User: The target is a chorismate mutase from Gammaproteobacteria, and the starting design is a 64-residue minibinder.

Target: MLSPNECRNLQDVREGIDTIDKQIFSLFLQRLEYVYAASQFKPDEASIAAPDRVTAMLDERRRWARKQQANEDFITSLYEHIIYTYIKEQTEFWRKKNNKTA

Starting design: SPEREAERGRAERMLGTAERFQERYRRDARARGGENPELDRSMERQAENWEEQARRRLAELARQ

A model of the two together, with the target as the first chain:
């Protein structure tokens, strides 16, 4: 994989993005496994979202972006979507585990 | 006080996130046509509980 500055054409760039996306995909799956593991410690559906935890995560991700001089709104919006989709996955998993779905 | 302002800021961010999640859940439910209505209701209840917690916190801070 060429570094961004070494790319000579759009194909080089697309190959770099595809290589990075494979790593991101693997990490998304790993993150999901921890989210599923957390479900065993949730006594009810109301506890899954964990608002204090989500707020802390988004605050921390904004701080990470700030330290790297990255676009804070871009980064926090992205993590907000990640968290949103993962809560939905966790809720569905928890419900199956606890026999709540017909 | 700085602590009170920081705490209010966190509660306001919590409320904002809850409102955005409710909007996303409503959009997803409409797009799916009630494909999994029990999951949709669960997600809506979670966002409602989140919003309520944030509003209670802001009300408590307003009385200090």
């Amino acid at each position: 994989m060429l570094s961004p500055n070494e790319c000579r054409n759009l194909q080089d760039v697309r190959e770099g993005i595809d290589t990075i996306d494979k790593q991101i995909f693997s990490l998304f799956l790993q993150r999901l496994e921890y989210v599923y593991a957390a479900s065993q410690f949730k006594p009810d559906e109301a506890s899954i979202a964990a608002p204090d935890r989500v707020t802390a995560m988004l605050d921390e991700r904004r701080r990470w972006a700030r330290k790297q001089q990255a676009n804070e709104d871009f980064i926090t919006s992205l993590y907000e979507h990640i968290i949103y989709t993962y809560i939905k996955e966790q809720t569905e998993f928890w419900r199956k585990k606890n026999n709540k779905t017909a | 006080s700085p602590e009170r302002e920081a705490e209010r800021g966190r509660a306001e961010r919590m409320l904002g996130t809850a409102e955005r999640f409710q909007e996303r859940y409503r959009r997803d439910a409409r797009a799916r046509g009630g494909e999994n209505p029990e999951l949709d209701r669960s997600m809506e209840r979670q966002a409602e509980n989140w919003e309520e917690q944030a509003r209670r916190r802001l009300a408590e801070l307003a009385r200090q």

How does the design sit?

Reply: Two binder helices lie against a largely helical surface. From the first, Phe21 rests on the target's Glu80, Ile83 and Tyr84. From the second, Met43 covers the target's Ile87 and Lys88, and Trp50 meets its Ala49, Pro51 and Val54. Salt bridges surround these contacts. All structures and binding effects here come from computer models, not measurements.

User: The binder's Leu39 lies against the target's Lys88, Thr91 and Glu92. What does Leu39 to Phe do?

Reply: Predicted binding is essentially unchanged, so the starting design remains the parent sequence. The ring keeps those contacts and reaches the target's Ala102, suggesting room for a larger hydrophobic group.

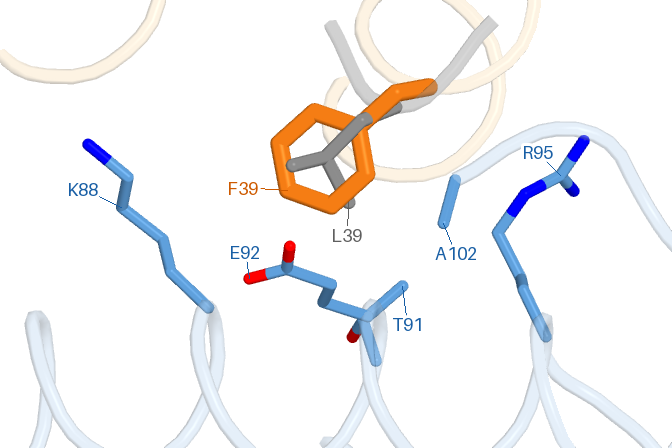
Leu39 to Phe, with the old side chain gray, the new one orange, and target residues, including Thr91 and Ala102, blue. The close-ups each come from a single predicted structure, whose polar contacts are dashed; the discussion ignores those that don't recur across predictions.

User: What about Asp28 to Phe with Leu39 to Met? The binder's Asp28 hydrogen-bonds to the target's Tyr84 and forms a salt bridge with its Lys88.

Reply: This mutant is a poorer predicted binder. Met39 keeps leucine's partners, while Phe28 merely leans on Lys88. Losing aspartate's polar bonds is a plausible cause, though the two changes aren't separated.

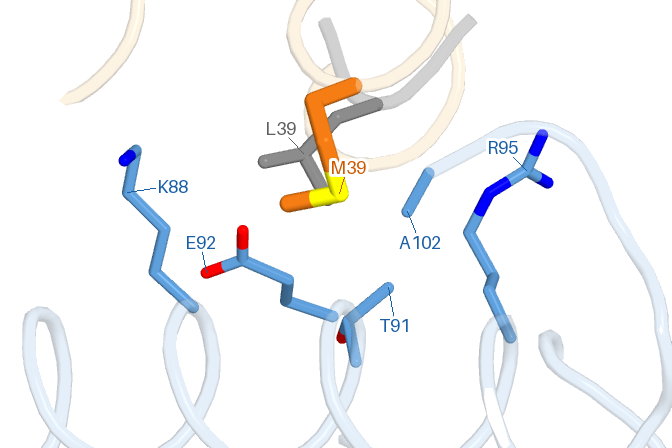
Leu39 to Met, beside the target's Lys88, Thr91 and Glu92.

User: The binder's Glu19 has no lasting contact with the target. How does Glu19 to Gln fare?

Reply: It is predicted to be harmless, without improving on the parent sequence. Glutamine also stays clear of the target, so the charge here probably matters little.

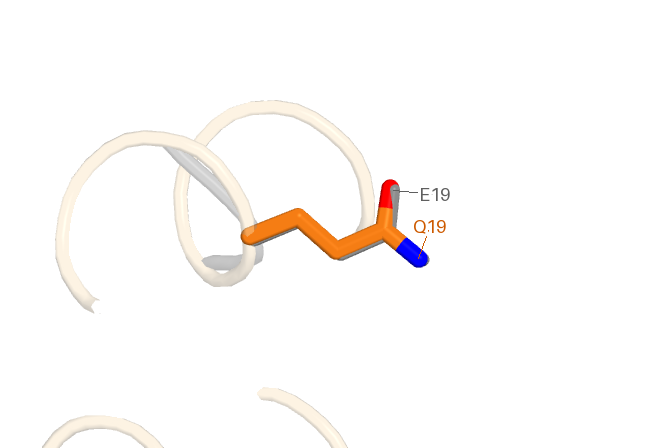
Glu19 to Gln, with no target residue near enough to draw.

User: And Arg13 to Asp? That binder arginine forms a salt bridge with the target's Asp59.

Reply: Predicted binding is weaker. Asp13 only grazes the target's Thr55, and the bridge is gone. A short, negative side chain likely suits this acidic neighbor poorly.

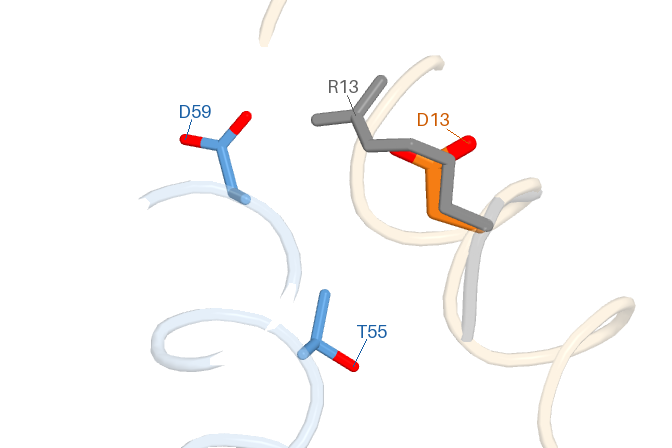
Arg13 to Asp, near the target's Thr55 and Asp59.

User: Suppose Asp28 to Glu comes with Glu38 to Tyr. These binder residues pair with the target's Lys88 and Arg95, respectively.

Reply: The mutant scores below the parent sequence. Its placement on the target is too uncertain to read contacts from. Tyrosine removes a charge and glutamate lengthens a side chain, but neither can be singled out.

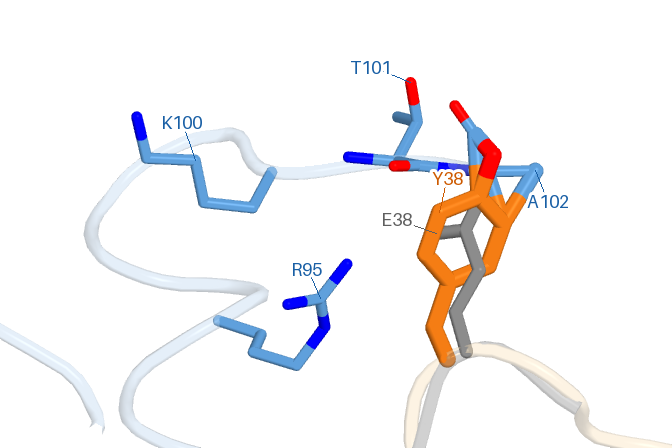
Glu38 to Tyr, with the target's Arg95, Lys100, Thr101 and Ala102.

User: The binder's Thr17 touches the target's Glu80, and its Asn49 brushes the target's Ala46. What about Thr17 to His plus Asn49 to Lys?

Reply: Predicted binding stays about level. His17 hydrogen-bonds to Glu80 and reaches the target's Thr55, Leu58 and Tyr84, while Lys49 settles against Ala46. However, the binder's Asp28 loses its bond to Tyr84, so gains and losses may cancel.

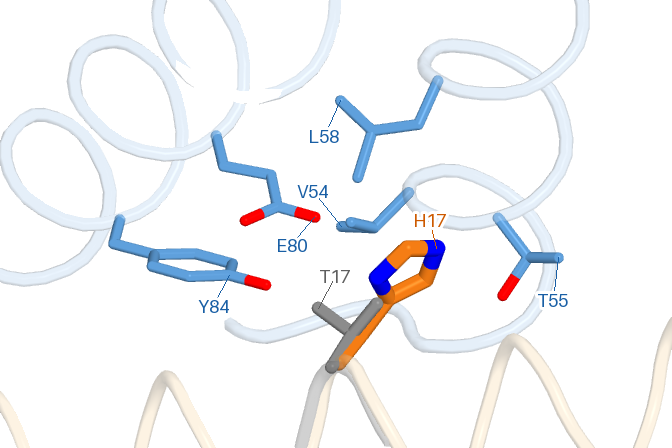
Thr17 to His, among the target's Thr55, Leu58, Glu80 and Tyr84.

User: How about Glu38 to Asp with Gln46 to Gly? Glu38 pairs with the target's Arg95, while the binder's Gln46 hydrogen-bonds to the target's Thr91 and Ala49 backbone.

Reply: Together they are predicted to destabilize the complex. Asp38 keeps the salt bridge, but Gly46 loses glutamine's contacts. Glycine also tends to loosen helices, making it the likelier culprit, though this pair cannot establish that.

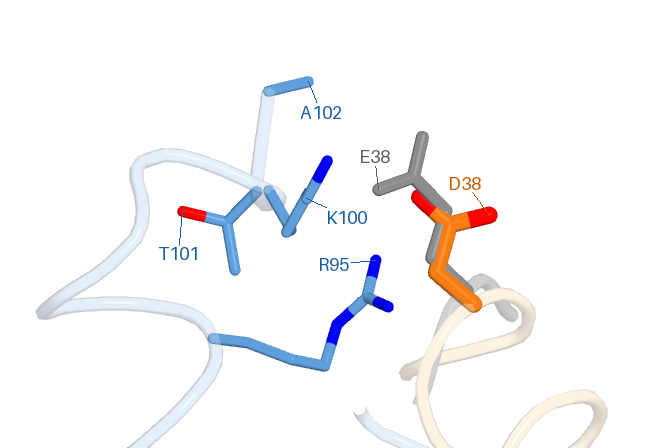
Glu38 to Asp, near the target's Arg95 and Thr101.

User: What does Asn49 to Ser do, given the binder asparagine's faint contact with the target's Ala46?

Reply: The mutant scores about level with the parent sequence. Serine makes no persistent contact, so this edge position seems to contribute little.

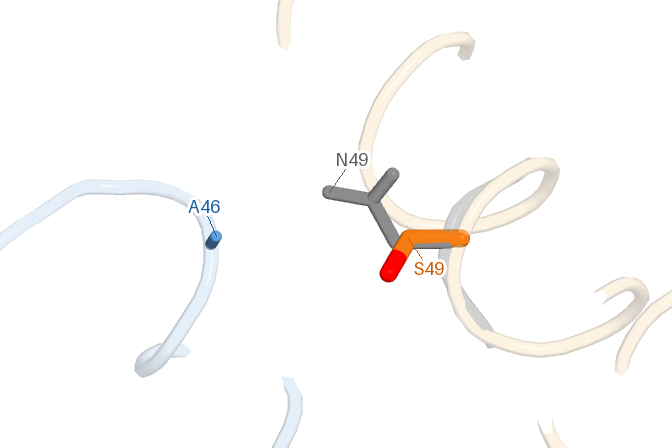
Asn49 to Ser, beside the target's Ala46.

User: The binder's Arg32 sits near the target's Lys88, also positive. What about Arg32 to Lys?

Reply: The change is predicted to be neutral. Lysine leaves a positive charge beside Lys88, so any repulsion presumably remains.

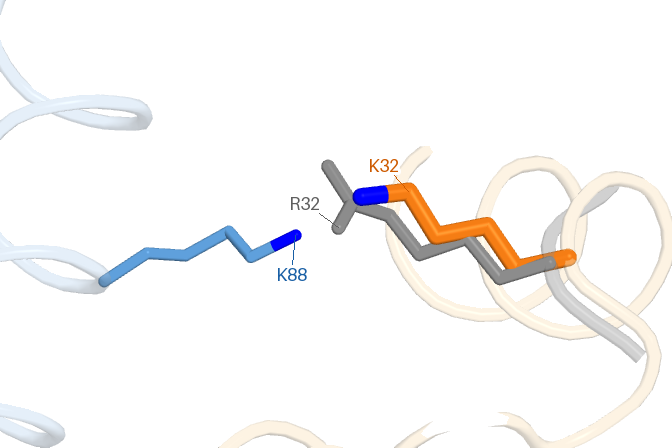
Arg32 to Lys, beside the target's Lys88.

User: And Thr17 to Gln with Phe21 to Leu? Both binder residues touch the target's Glu80, and Phe21 also covers its Ile83 and Tyr84.

Reply: Predicted binding is much the same. Leu21 retains only Tyr84, while Gln17 hydrogen-bonds to the target's Thr55 and touches its Leu58. The longer glutamine may make up for the lost ring.

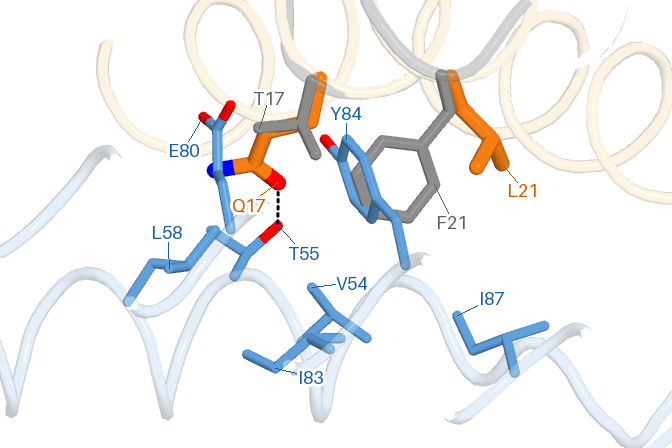
Thr17 to Gln and Phe21 to Leu, with the target's Thr55, Leu58, Ile83 and Tyr84.

User: The binder's Ala47 makes no regular contact with the target. What does Ala47 to Phe do?

Reply: Predicted binding is much stronger, and this mutant becomes the parent sequence. Phe47 lies against the target's Tyr84 and Ile87, and the binder's Trp50 now meets Ile87 too. The ring probably fills a gap, burying hydrophobic surface that alanine cannot reach.

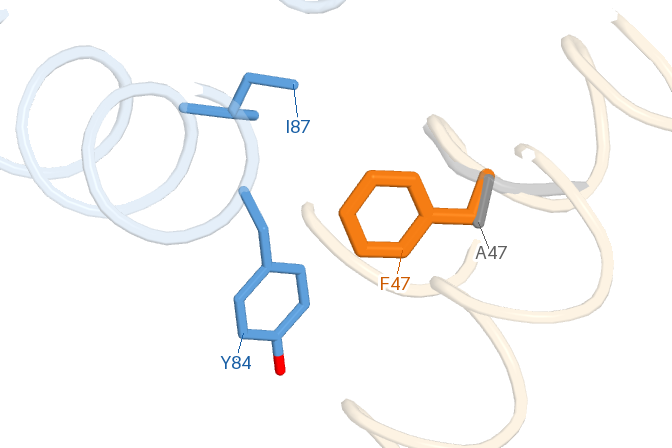
Ala47 to Phe, against the target's Tyr84 and Ile87.

User: The binder's Leu39 now rests on the target's Thr91 and Glu92. What about Leu39 to Ala?

Reply: It is a far poorer predicted binder. Alanine loses both contacts and only skims the target's Arg95, Thr101 and Ala102. This spot appears to need bulk, which leucine and phenylalanine both supply.

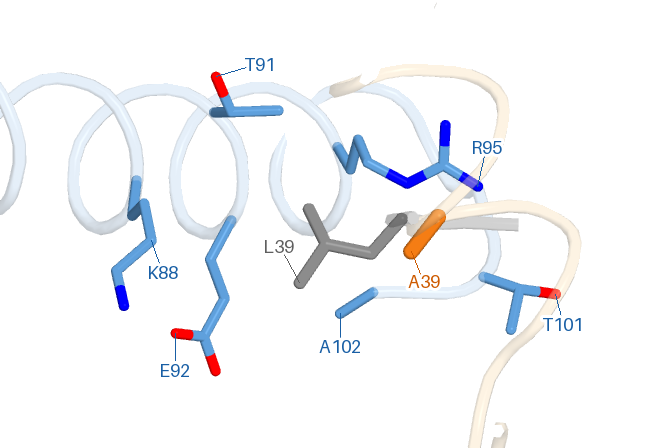
Leu39 to Ala, with the target's Thr91, Glu92, Arg95 and Ala102.

User: How does Leu39 to Phe fare alongside Trp50 to Met? The binder's Trp50 touches the target's Ala49, Pro51, Val54 and Ile87.

Reply: The mutant scores above the parent sequence and replaces it. Phe39 spans the target's Thr91, Glu92, Arg95 and Ala102, while Met50 keeps Pro51 and Val54. Flexible methionine may fit better beside Phe47. Still, Phe39 alone was neutral only in the earlier background, so the credit stays with the pair.

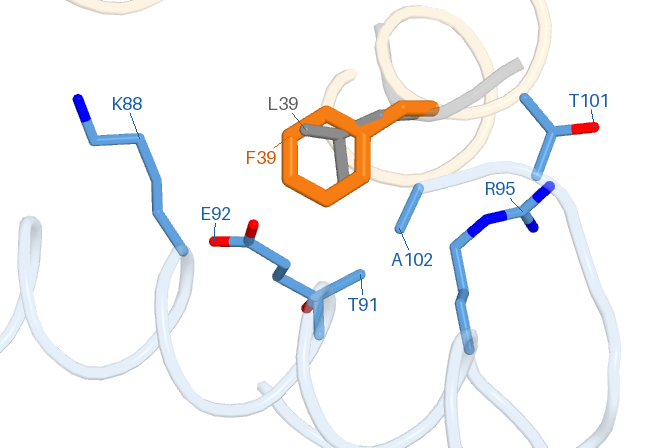
Leu39 to Phe, among the target's Thr91, Glu92, Arg95 and Ala102.

User: In the binder's loop, Asn36 now hydrogen-bonds to the backbone of the target's Ala102. What about Asn36 to Gln?

Reply: The change is predicted to be very harmful. The bond disappears and the binder shifts, its Met14 leaving the target's Pro51 and Asp52. Glutamine offers the same amide on a longer arm, so exact reach, or asparagine's effect on loop shape, may matter.

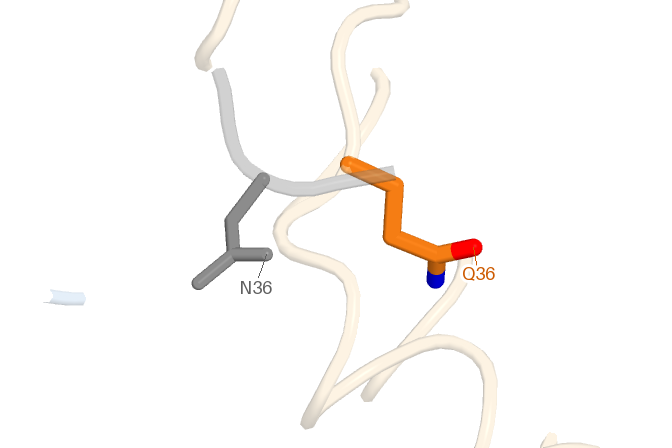
Asn36 to Gln, with the old binder overlaid on the new pose and no target residue near enough to draw.

User: The binder's Glu38 pairs with the target's Arg95 and hydrogen-bonds to its Thr101. What does Glu38 to Asp do alone?

Reply: Predicted binding hardly moves, and the parent sequence stays. Asp38 just brushes Arg95, so those bonds seem dispensable here. That also points toward Gly46 in the earlier pair, although the background differs.

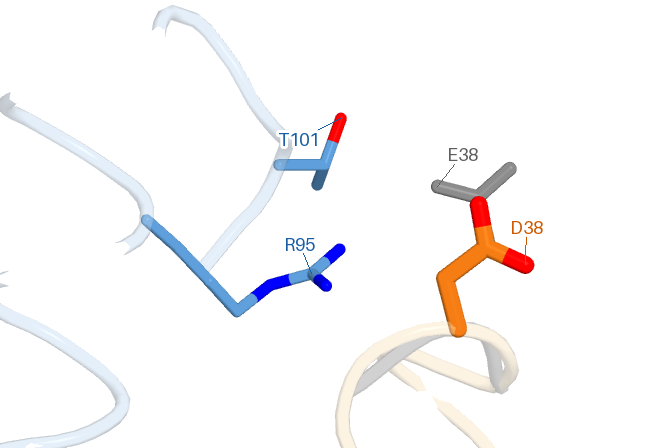
Glu38 to Asp, near the target's Arg95 and Thr101.

User: And Met43 to Phe? The binder's Met43 nestles against the target's Ile87, Lys88 and Thr91.

Reply: Predicted binding is much weaker. Phe43 trades Thr91 for the target's Tyr84, and the binder's Tyr25 loses contact with Lys88. The rigid ring may crowd a region that Phe47 already occupies.

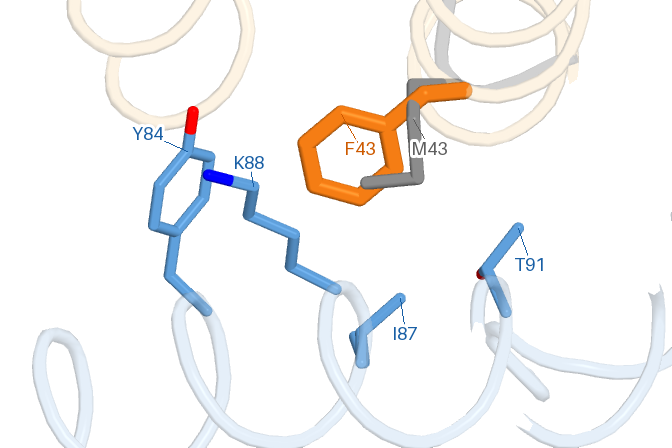
Met43 to Phe, among the target's Tyr84, Ile87, Lys88 and Thr91.

User: Which design comes out best overall?

Reply: The one carrying Ala47 to Phe, Leu39 to Phe and Trp50 to Met. It is a far better predicted binder than the start, with a confidently modelled interface.

Final design: SPEREAERGRAERMLGTAERFQERYRRDARARGGENPEFDRSMERQFENMEEQARRRLAELARQ

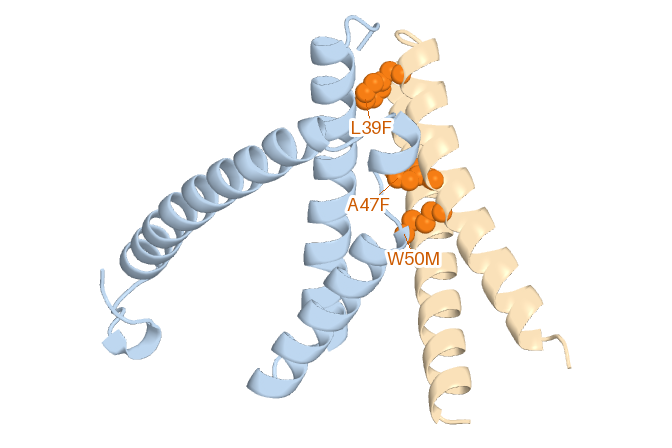
The final complex, with the target pale blue, the binder pale orange, and side chains that differ from the start as orange spheres.

User: So what does this target want from a binder?

Reply: The predictions favor hydrophobic cover along the target's helix from Tyr84 to Glu92. On the binder, that means phenylalanine at 47 against the target's Tyr84 and Ile87, flexible methionine at 43, and leucine or phenylalanine at 39. Methionine at 50, accompanying Phe39, suits the target's Pro51 and Val54.

Around that core, they favor keeping the binder's Arg13 opposite the target's Asp59, and Asn36 at the target's Ala102 backbone. The binder's Asp28 and Gln46 also look worth keeping, though that evidence comes from paired changes. Binder positions 19, 32, 38 and 49 tolerate similar residues.

They disfavor aspartate at binder position 13, glutamine at 36, alanine at 39 and phenylalanine at 43. Added bulk is predicted to help where it seems to fill empty space, and to hurt where the interface is likely already snug.